The binder covers a surface of DNA polymerase III subunit beta from Clostridium botulinum, possibly a single domain of the protein, where a helix runs beside the exposed edge of a β-sheet. The design is a 67-residue minibinder. All structures here come from modelling, and every effect on binding is predicted from those models rather than measured.

Target sequence: MKFIISRKDLLNRLNGISEAITNSSSEALLKDIVIVAGYNTLYLMGKYLDFKITLQTNCEVLEVGTILVESEIFKNIIEDIDDDYITVKSFDHNCINISSINSNLNIFTKNITTYL

Starting binder: MSEDIVYALLVSADGDRVRMSTRDPDEMSRALARLVASFRRAFGPDVEVFLTDDEEEMERIARRYAR

The binder's second strand pairs with the target's edge strand, with backbone hydrogen bonds from binder R17, R19 and S21 to target Q56, T54 and K52. The binder's first helix lies along the target stretch from N12 to S24. Each variant is compared with the template, the best design so far, which at first is the starting binder. Swaps always refer to binder residues.

R23F with R34Y is predicted to bind far worse, and the template stays. In the template, loop residue R23 forms a salt bridge with target D50, and helix residue R34 forms another with target E19. Neither aromatic replacement can pair with a carboxylate in that way. The variant has no reliable docked structure, however, so the loss cannot be assigned to either swap.

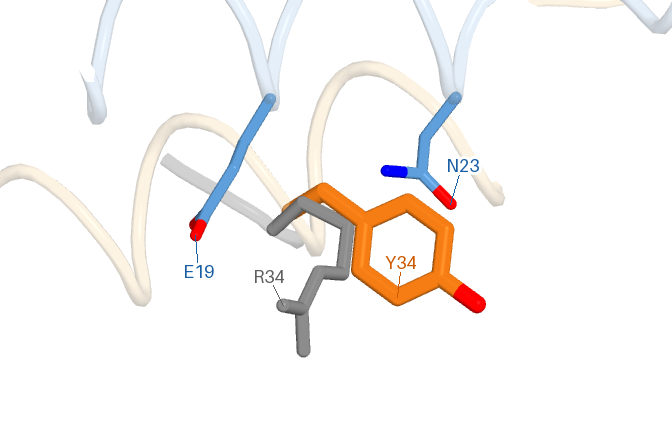
R34Y near target E19 and N23, with the variant laid onto the earlier design's pose; in the close-ups the old side chain is gray, the new one orange and the target's residues blue. Dashes in these pictures mark polar contacts in a single prediction; only those that persist from model to model count as bonds in the text.

A33E with F43Y is computed to be favorable. Helix position 33 has no lasting contact with the target as either residue. F43 rests against target N12 and R13, while Y43 keeps a ring against R13 and adds a hydrogen bond to it. A hydroxyl plausibly suits this polar patch, although the swaps are not tested apart. Binder T22 and the backbone of binder R23 also gain hydrogen bonds to target D50, while binder R30 loses its hold on target S24. This variant becomes the template.

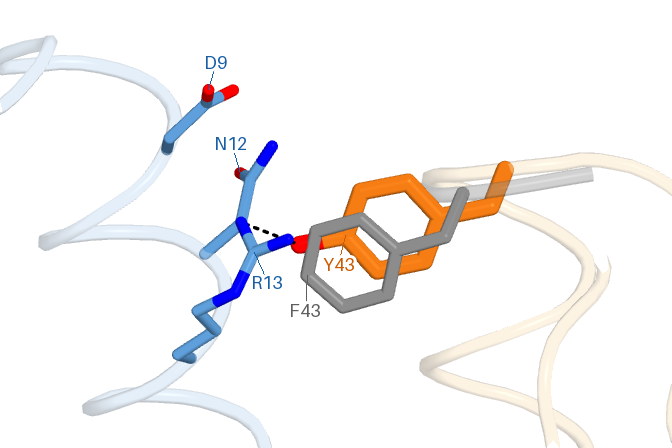
F43Y with target D9, N12 and R13.

With R19E and E27W, predicted binding is essentially unchanged. Strand position 19 keeps its backbone bond to target T54 despite the reversed charge. On the helix, E27 touches target F51 but sits near the like charge of target D50. W27 removes that charge and spreads over target N23, S25, A28, Y48 and F51. The contacts do not explain why this broader coverage brings no net gain, and the template is retained.

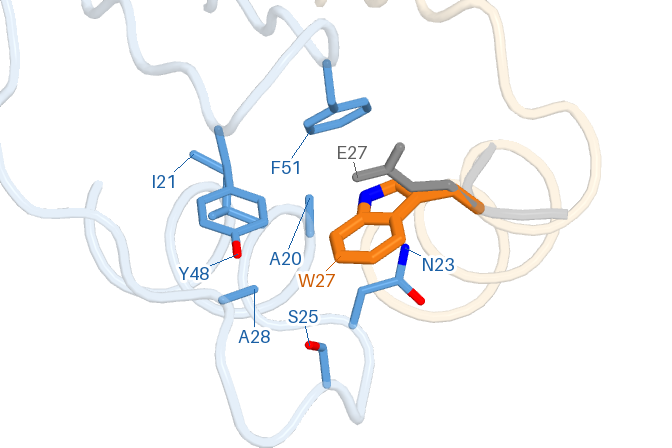
E27W with target A20, I21, N23, S25, A28, Y48 and F51.

Combining S21F and E27L is predicted to destabilize the complex. F21 preserves the strand's backbone bond to target K52 and also leans on that residue, while L27 keeps the contact with target F51. Binder R23 no longer lies against target D50, which may mean that the end of the strand sits less well. Neither swap is kept.

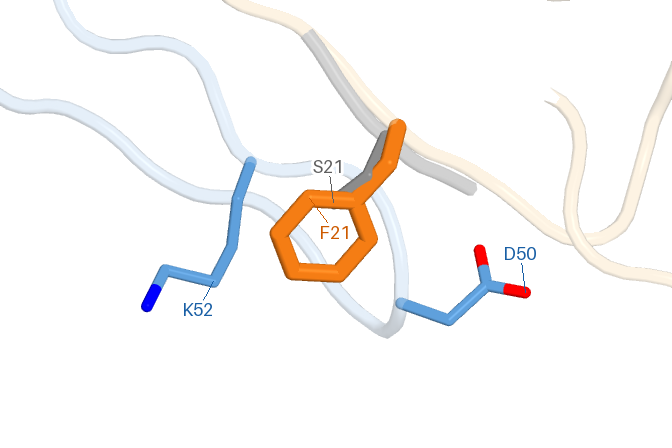
S21F beside target D50 and K52.

The next variant, D16L, M20W and R67K, is computed to be strongly unfavorable and is dropped. No dependable pose emerges, so only the old contacts offer clues. D16, at the start of the pairing strand, forms a salt bridge with target R13 and a hydrogen bond to target T57, and a leucine side chain can supply neither. M20 fits against target F51 and I53, where a rigid indole may be too large. The terminal R67 only grazes target N58, so it seems the least likely cause.

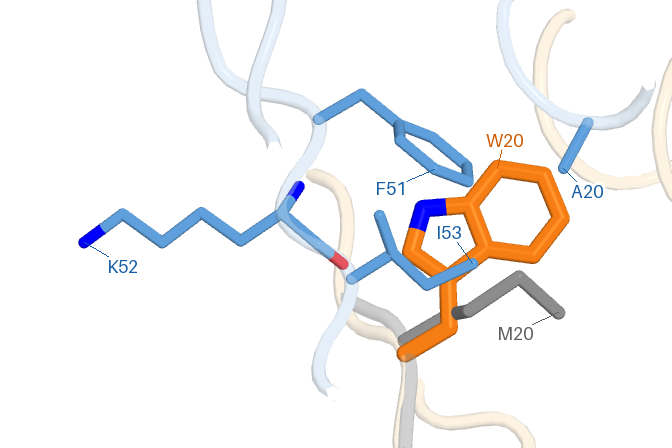
M20W near target A20, F51, K52 and I53, with the variant laid onto the earlier design's pose.

V18L with T22A greatly reduces predicted binding, leaving the template in place. V18 normally nestles against target I53 and L55, and T22 both hydrogen bonds to target D50 and touches target F51. Both are β-branched residues that favor a strand, and alanine also gives up the hydroxyl. Either change could loosen the pairing, but the model settles on no clear arrangement.

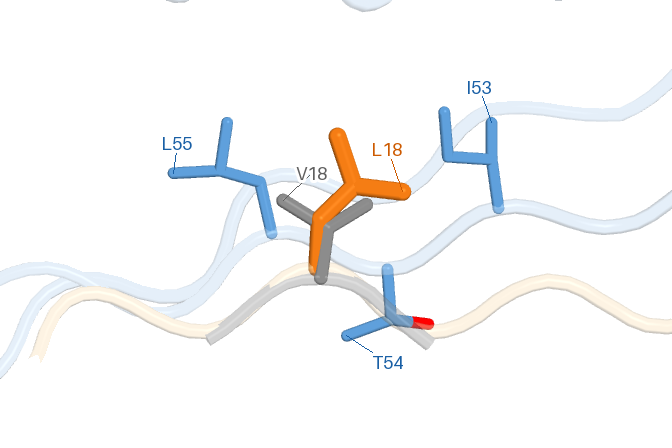
V18L with target I53, T54 and L55.

V18L, R19K and D24Q together are predicted to bind much worse. L18 still meets target I53 and L55, K19 keeps the backbone bond to target T54, and loop position 24 gives up only a faint contact with target D50. The hydrogen bonds from binder T22 and the R23 backbone to D50 disappear, although R23 gains a salt bridge there. Since V18L recurs in poor variants, leucine may shift the strand, but it is never tested alone. The template is unchanged.

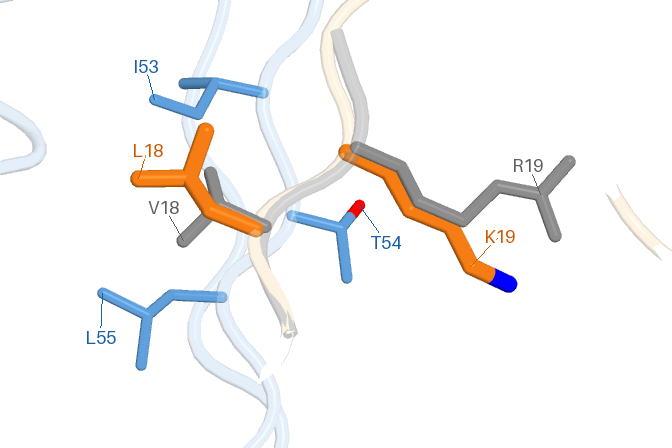
V18L and R19K along target I53, T54 and L55.

D16P, A31T and F39W are predicted to destabilize the complex severely, and none is carried forward. Proline removes the carboxylate that pairs with target R13 and constrains the strand's backbone. On the helix, A31 sits against target A20 and F51, and F39 against target L55, so both larger replacements could crowd nonpolar contacts. Without a trustworthy pose, these remain possibilities.

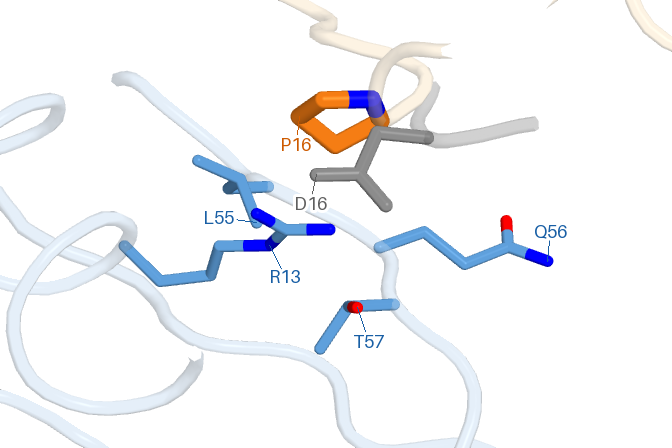
D16P with target R13, L55, Q56 and T57.

For R17H with A31F, predicted binding is sharply reduced and the template holds. H17 maintains the backbone bond to target Q56. F31 reaches past the alanine's partners, target A20 and F51, to target I21 and L29. Meanwhile binder E27 loses F51 and binder T22 loses its hydrogen bond to target D50. The ring may make room for itself by displacing its neighbors, so touching more of the target need not mean a better fit.

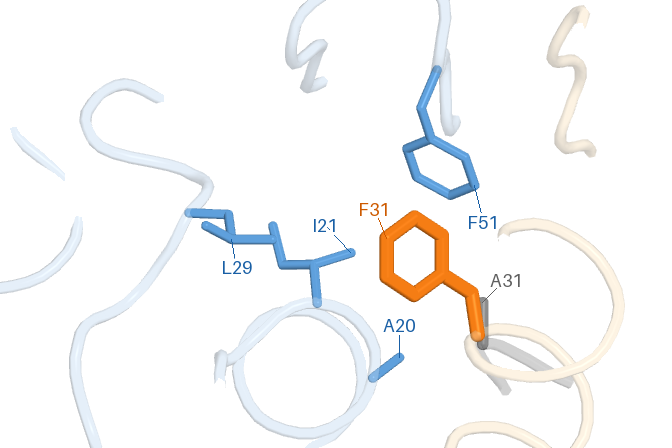
A31F among target A20, I21, L29 and F51.

E27A with R34Y is predicted to stabilize the complex. A27 removes the negative charge near target D50 and touches target S24 instead of F51. Y34 gives up the arginine's hydrogen bonds to target T22 and N23 and lies against target E19 and N23. Binder R30 regains S24, though binder F39 loses target L55 and binder R41 loses its salt bridge to E19. Relief of repulsion may contribute, but cannot be the whole account, as earlier neutral residues at 27 brought no gain in their combinations. The tolerance of Y34 here casts suspicion on R23F in the first variant. Both swaps enter the template.

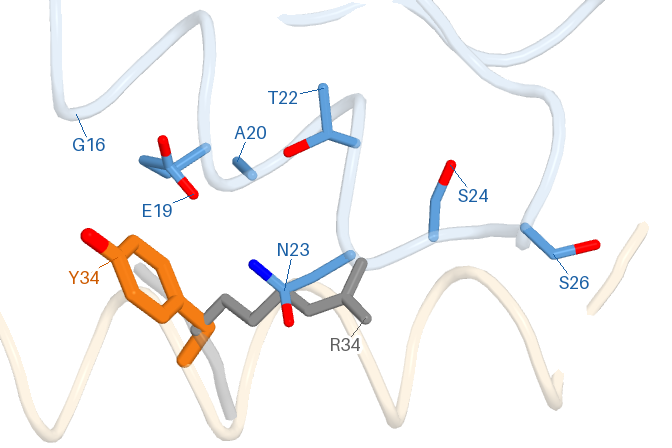
R34Y with target G16, E19, A20, T22, N23, S24 and S26.

A27R paired with R30E is computed to be unfavorable. R27 gains a salt bridge with target D50 and touches target S24 and F51. One helical turn away, R30 lies against S24 and hydrogen bonds to its backbone, whereas E30 only brushes target N23 and S24. Glutamate cannot donate that bond, and its loss may outweigh the new charge pair. The template is kept.

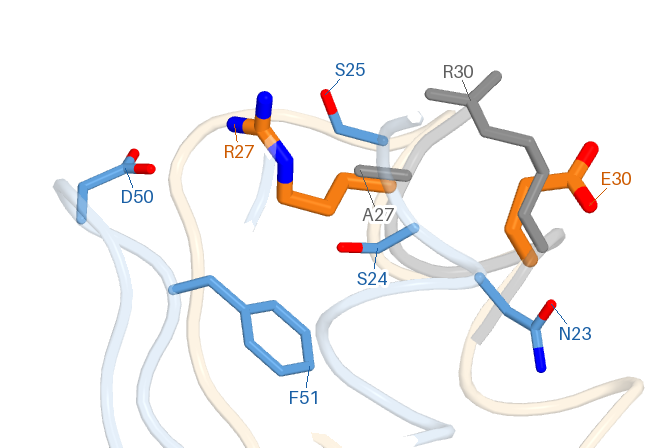
A27R and R30E with target N23, S24, S25, D50 and F51.

T22P and A27L yield a variant predicted to bind far worse, which is set aside. It cannot be placed on the target with any certainty. Proline removes the hydroxyl available to target D50 and probably distorts the strand's end beside target F51, while leucine adds bulk where A27 meets target S24. Both L27 and the loss of T22 have appeared in poorer variants, so neither is cleared.

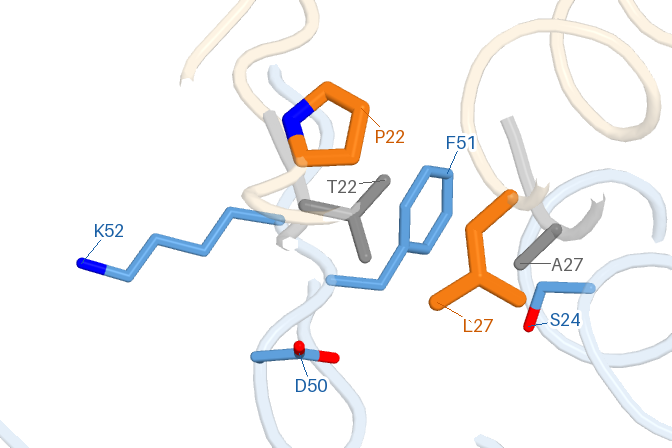
T22P and A27L near target S24, D50, F51 and K52.

Predicted binding falls steeply with R30K and L35K, so the template stands. K30 loses the arginine's hydrogen bond to target S24 and is left with only glancing contact. K35 still meets target A20, as L35 does, but brings a charge to a nonpolar spot, which is probably costly. The disturbance spreads: binder A31 leaves A20, and the hydrogen bonds from binder D16 to target T57 and from binder Y43 to target R13 are lost.

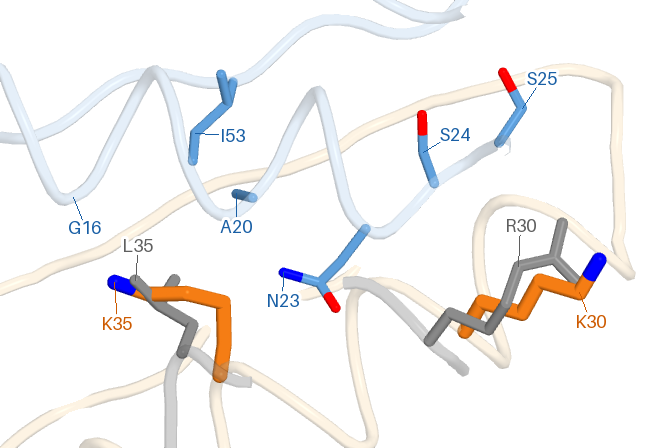
R30K and L35K with target G16, A20, N23, S24, S25 and I53.

S21H, T22Y and A27T are computed to be highly unfavorable and are discarded. The modelled placement is too uncertain to show new contacts. Larger rings replace adjacent small strand residues, where S21 pairs with target K52 and T22 meets target D50 and F51. Threonine also puts a β-branched side chain into the helix beside target S24. Crowding at the strand's end is a reasonable guess.

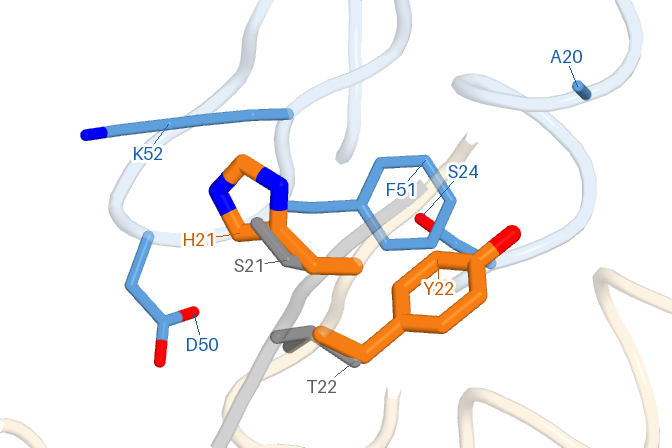
S21H and T22Y near target A20, S24, D50, F51 and K52, with the variant laid onto the earlier design's pose.

With A27F, Y34G and S38A, predicted binding is improved. Where A27 reaches only target S24, F27 also covers target A28, Y48 and F51, setting a nonpolar ring against an aromatic patch. G34 retains only slight contact with the target helix, but A38 touches target E19, which S38 does not steadily do. The backbone at binder positions 27, 30 and 31 hydrogen bonds to target N23 or S24, and binder F39 recovers target L55. Smaller residues may let the helices approach more closely, though the credit belongs to the combination. It becomes the template.

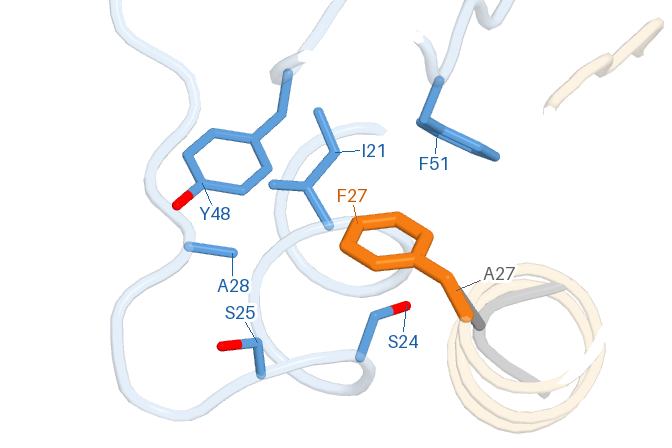
A27F with target I21, S24, S25, A28, Y48 and F51.

M20Y with A31F is predicted to destabilize the complex greatly, and the template remains. Binder M20 and A31 both meet target F51, with M20 also on target I53 and A31 on target A20. Rings at both positions probably overfill this shared space. No convincing pose is found, but the result agrees with the earlier variants that enlarge either residue.

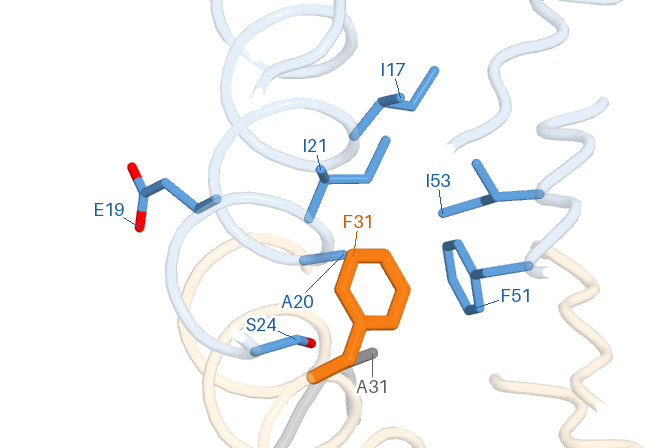
A31F near target I17, E19, A20, I21, S24, F51 and I53, with the variant laid onto the earlier design's pose.

A13G and R30K leave predicted binding about the same, and are not adopted. Loop position 13 has no persistent target contact either way. K30 reproduces what R30 does in this template, a backbone hydrogen bond to target N23 and contact with target S24. This points toward L35K as the main problem in the earlier lysine pair, although the templates differ.

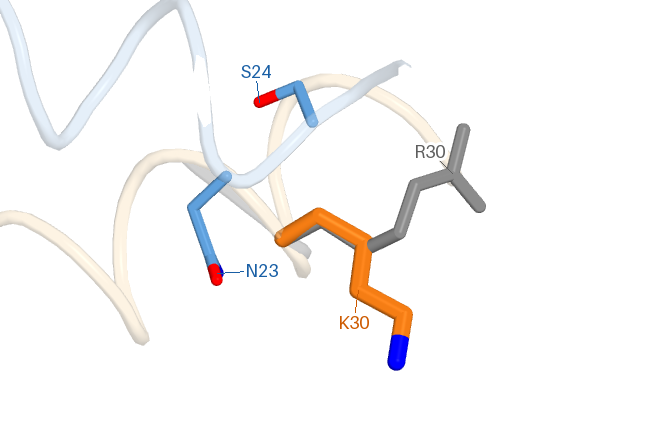
R30K with target N23 and S24.

The variant carrying R19T, S21N and F27Y is predicted to bind worse. T19 and N21 preserve the backbone bonds to target T54 and K52. Y27 stays on target S24, Y48 and F51, and gains a hydrogen bond to the backbone of target I21 while losing target A28. Burying a hydroxyl may cost more than that bond returns, or asparagine may suit the strand poorly; the contacts do not decide. The template is unaltered.

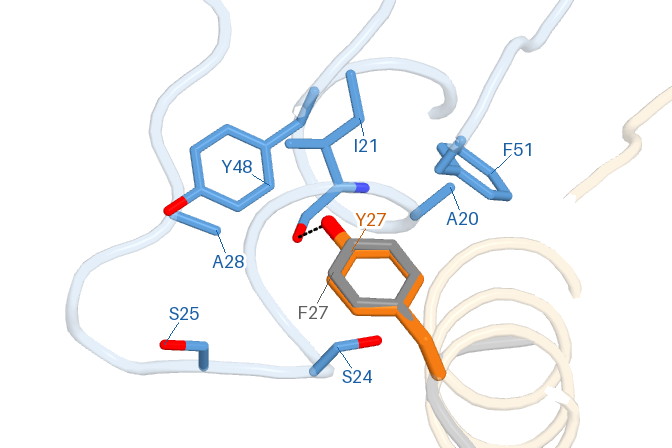
F27Y with target A20, I21, S24, S25, A28, Y48 and F51.

M20N with A38Y reduces predicted binding and is not kept. N20 still meets target F51 and I53, but with a polar amide poorly matched to them. Y38 trades the alanine's contact with target E19 for target N12, R13 and G16. Binder L35, F39 and A42 lose target G16, L55 and N12 respectively, suggesting that the ring nudges the helix out of place.

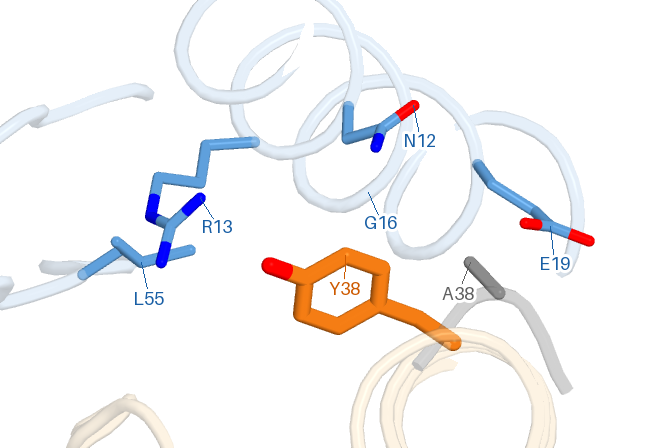
A38Y with target N12, R13, G16, E19 and L55.

The best design overall is the template reached with A27F, Y34G and S38A. It differs from the start by E27F, A33E, R34G, S38A and F43Y, and is predicted to bind far better, with a confidently modelled interface.

Final binder: MSEDIVYALLVSADGDRVRMSTRDPDFMSRALEGLVAAFRRAYGPDVEVFLTDDEEEMERIARRYAR

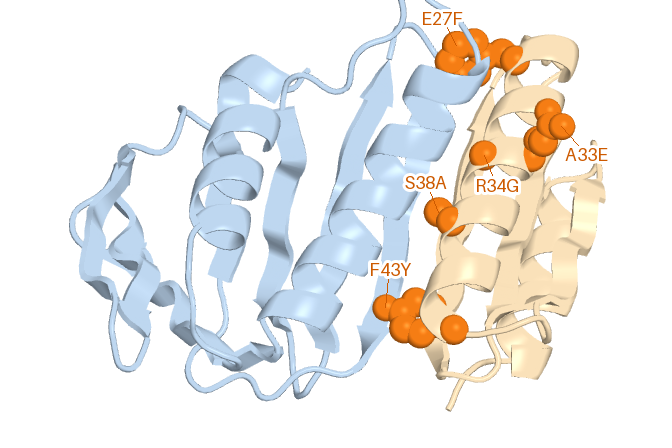
The whole final complex, with the target pale blue, the binder pale orange and the side chains that differ from the start as orange spheres.

The predictions favor a binder that extends the target's sheet through backbone bonds at binder positions 17, 19 and 21. Between them, they favor V18 and M20, moderate-sized nonpolar side chains against target F51, I53 and L55. Polar residues secure the strand's ends: binder D16 pairs with target R13 and T57, and binder T22 and R23 with target D50.

On the binder helix, the preferred pattern is phenylalanine at 27 against target Y48 and F51, arginine or lysine at 30, small residues at 31, 34 and 38, nonpolar L35 and F39, and tyrosine at 43 beside target R13. The models argue against added bulk at binder positions 20, 21 and 31, a polar residue at 20, a charge at 35, an acid at 30, and replacing D16, V18 or T22. Because every variant combines swaps, these preferences are inferences, firmest where several variants agree.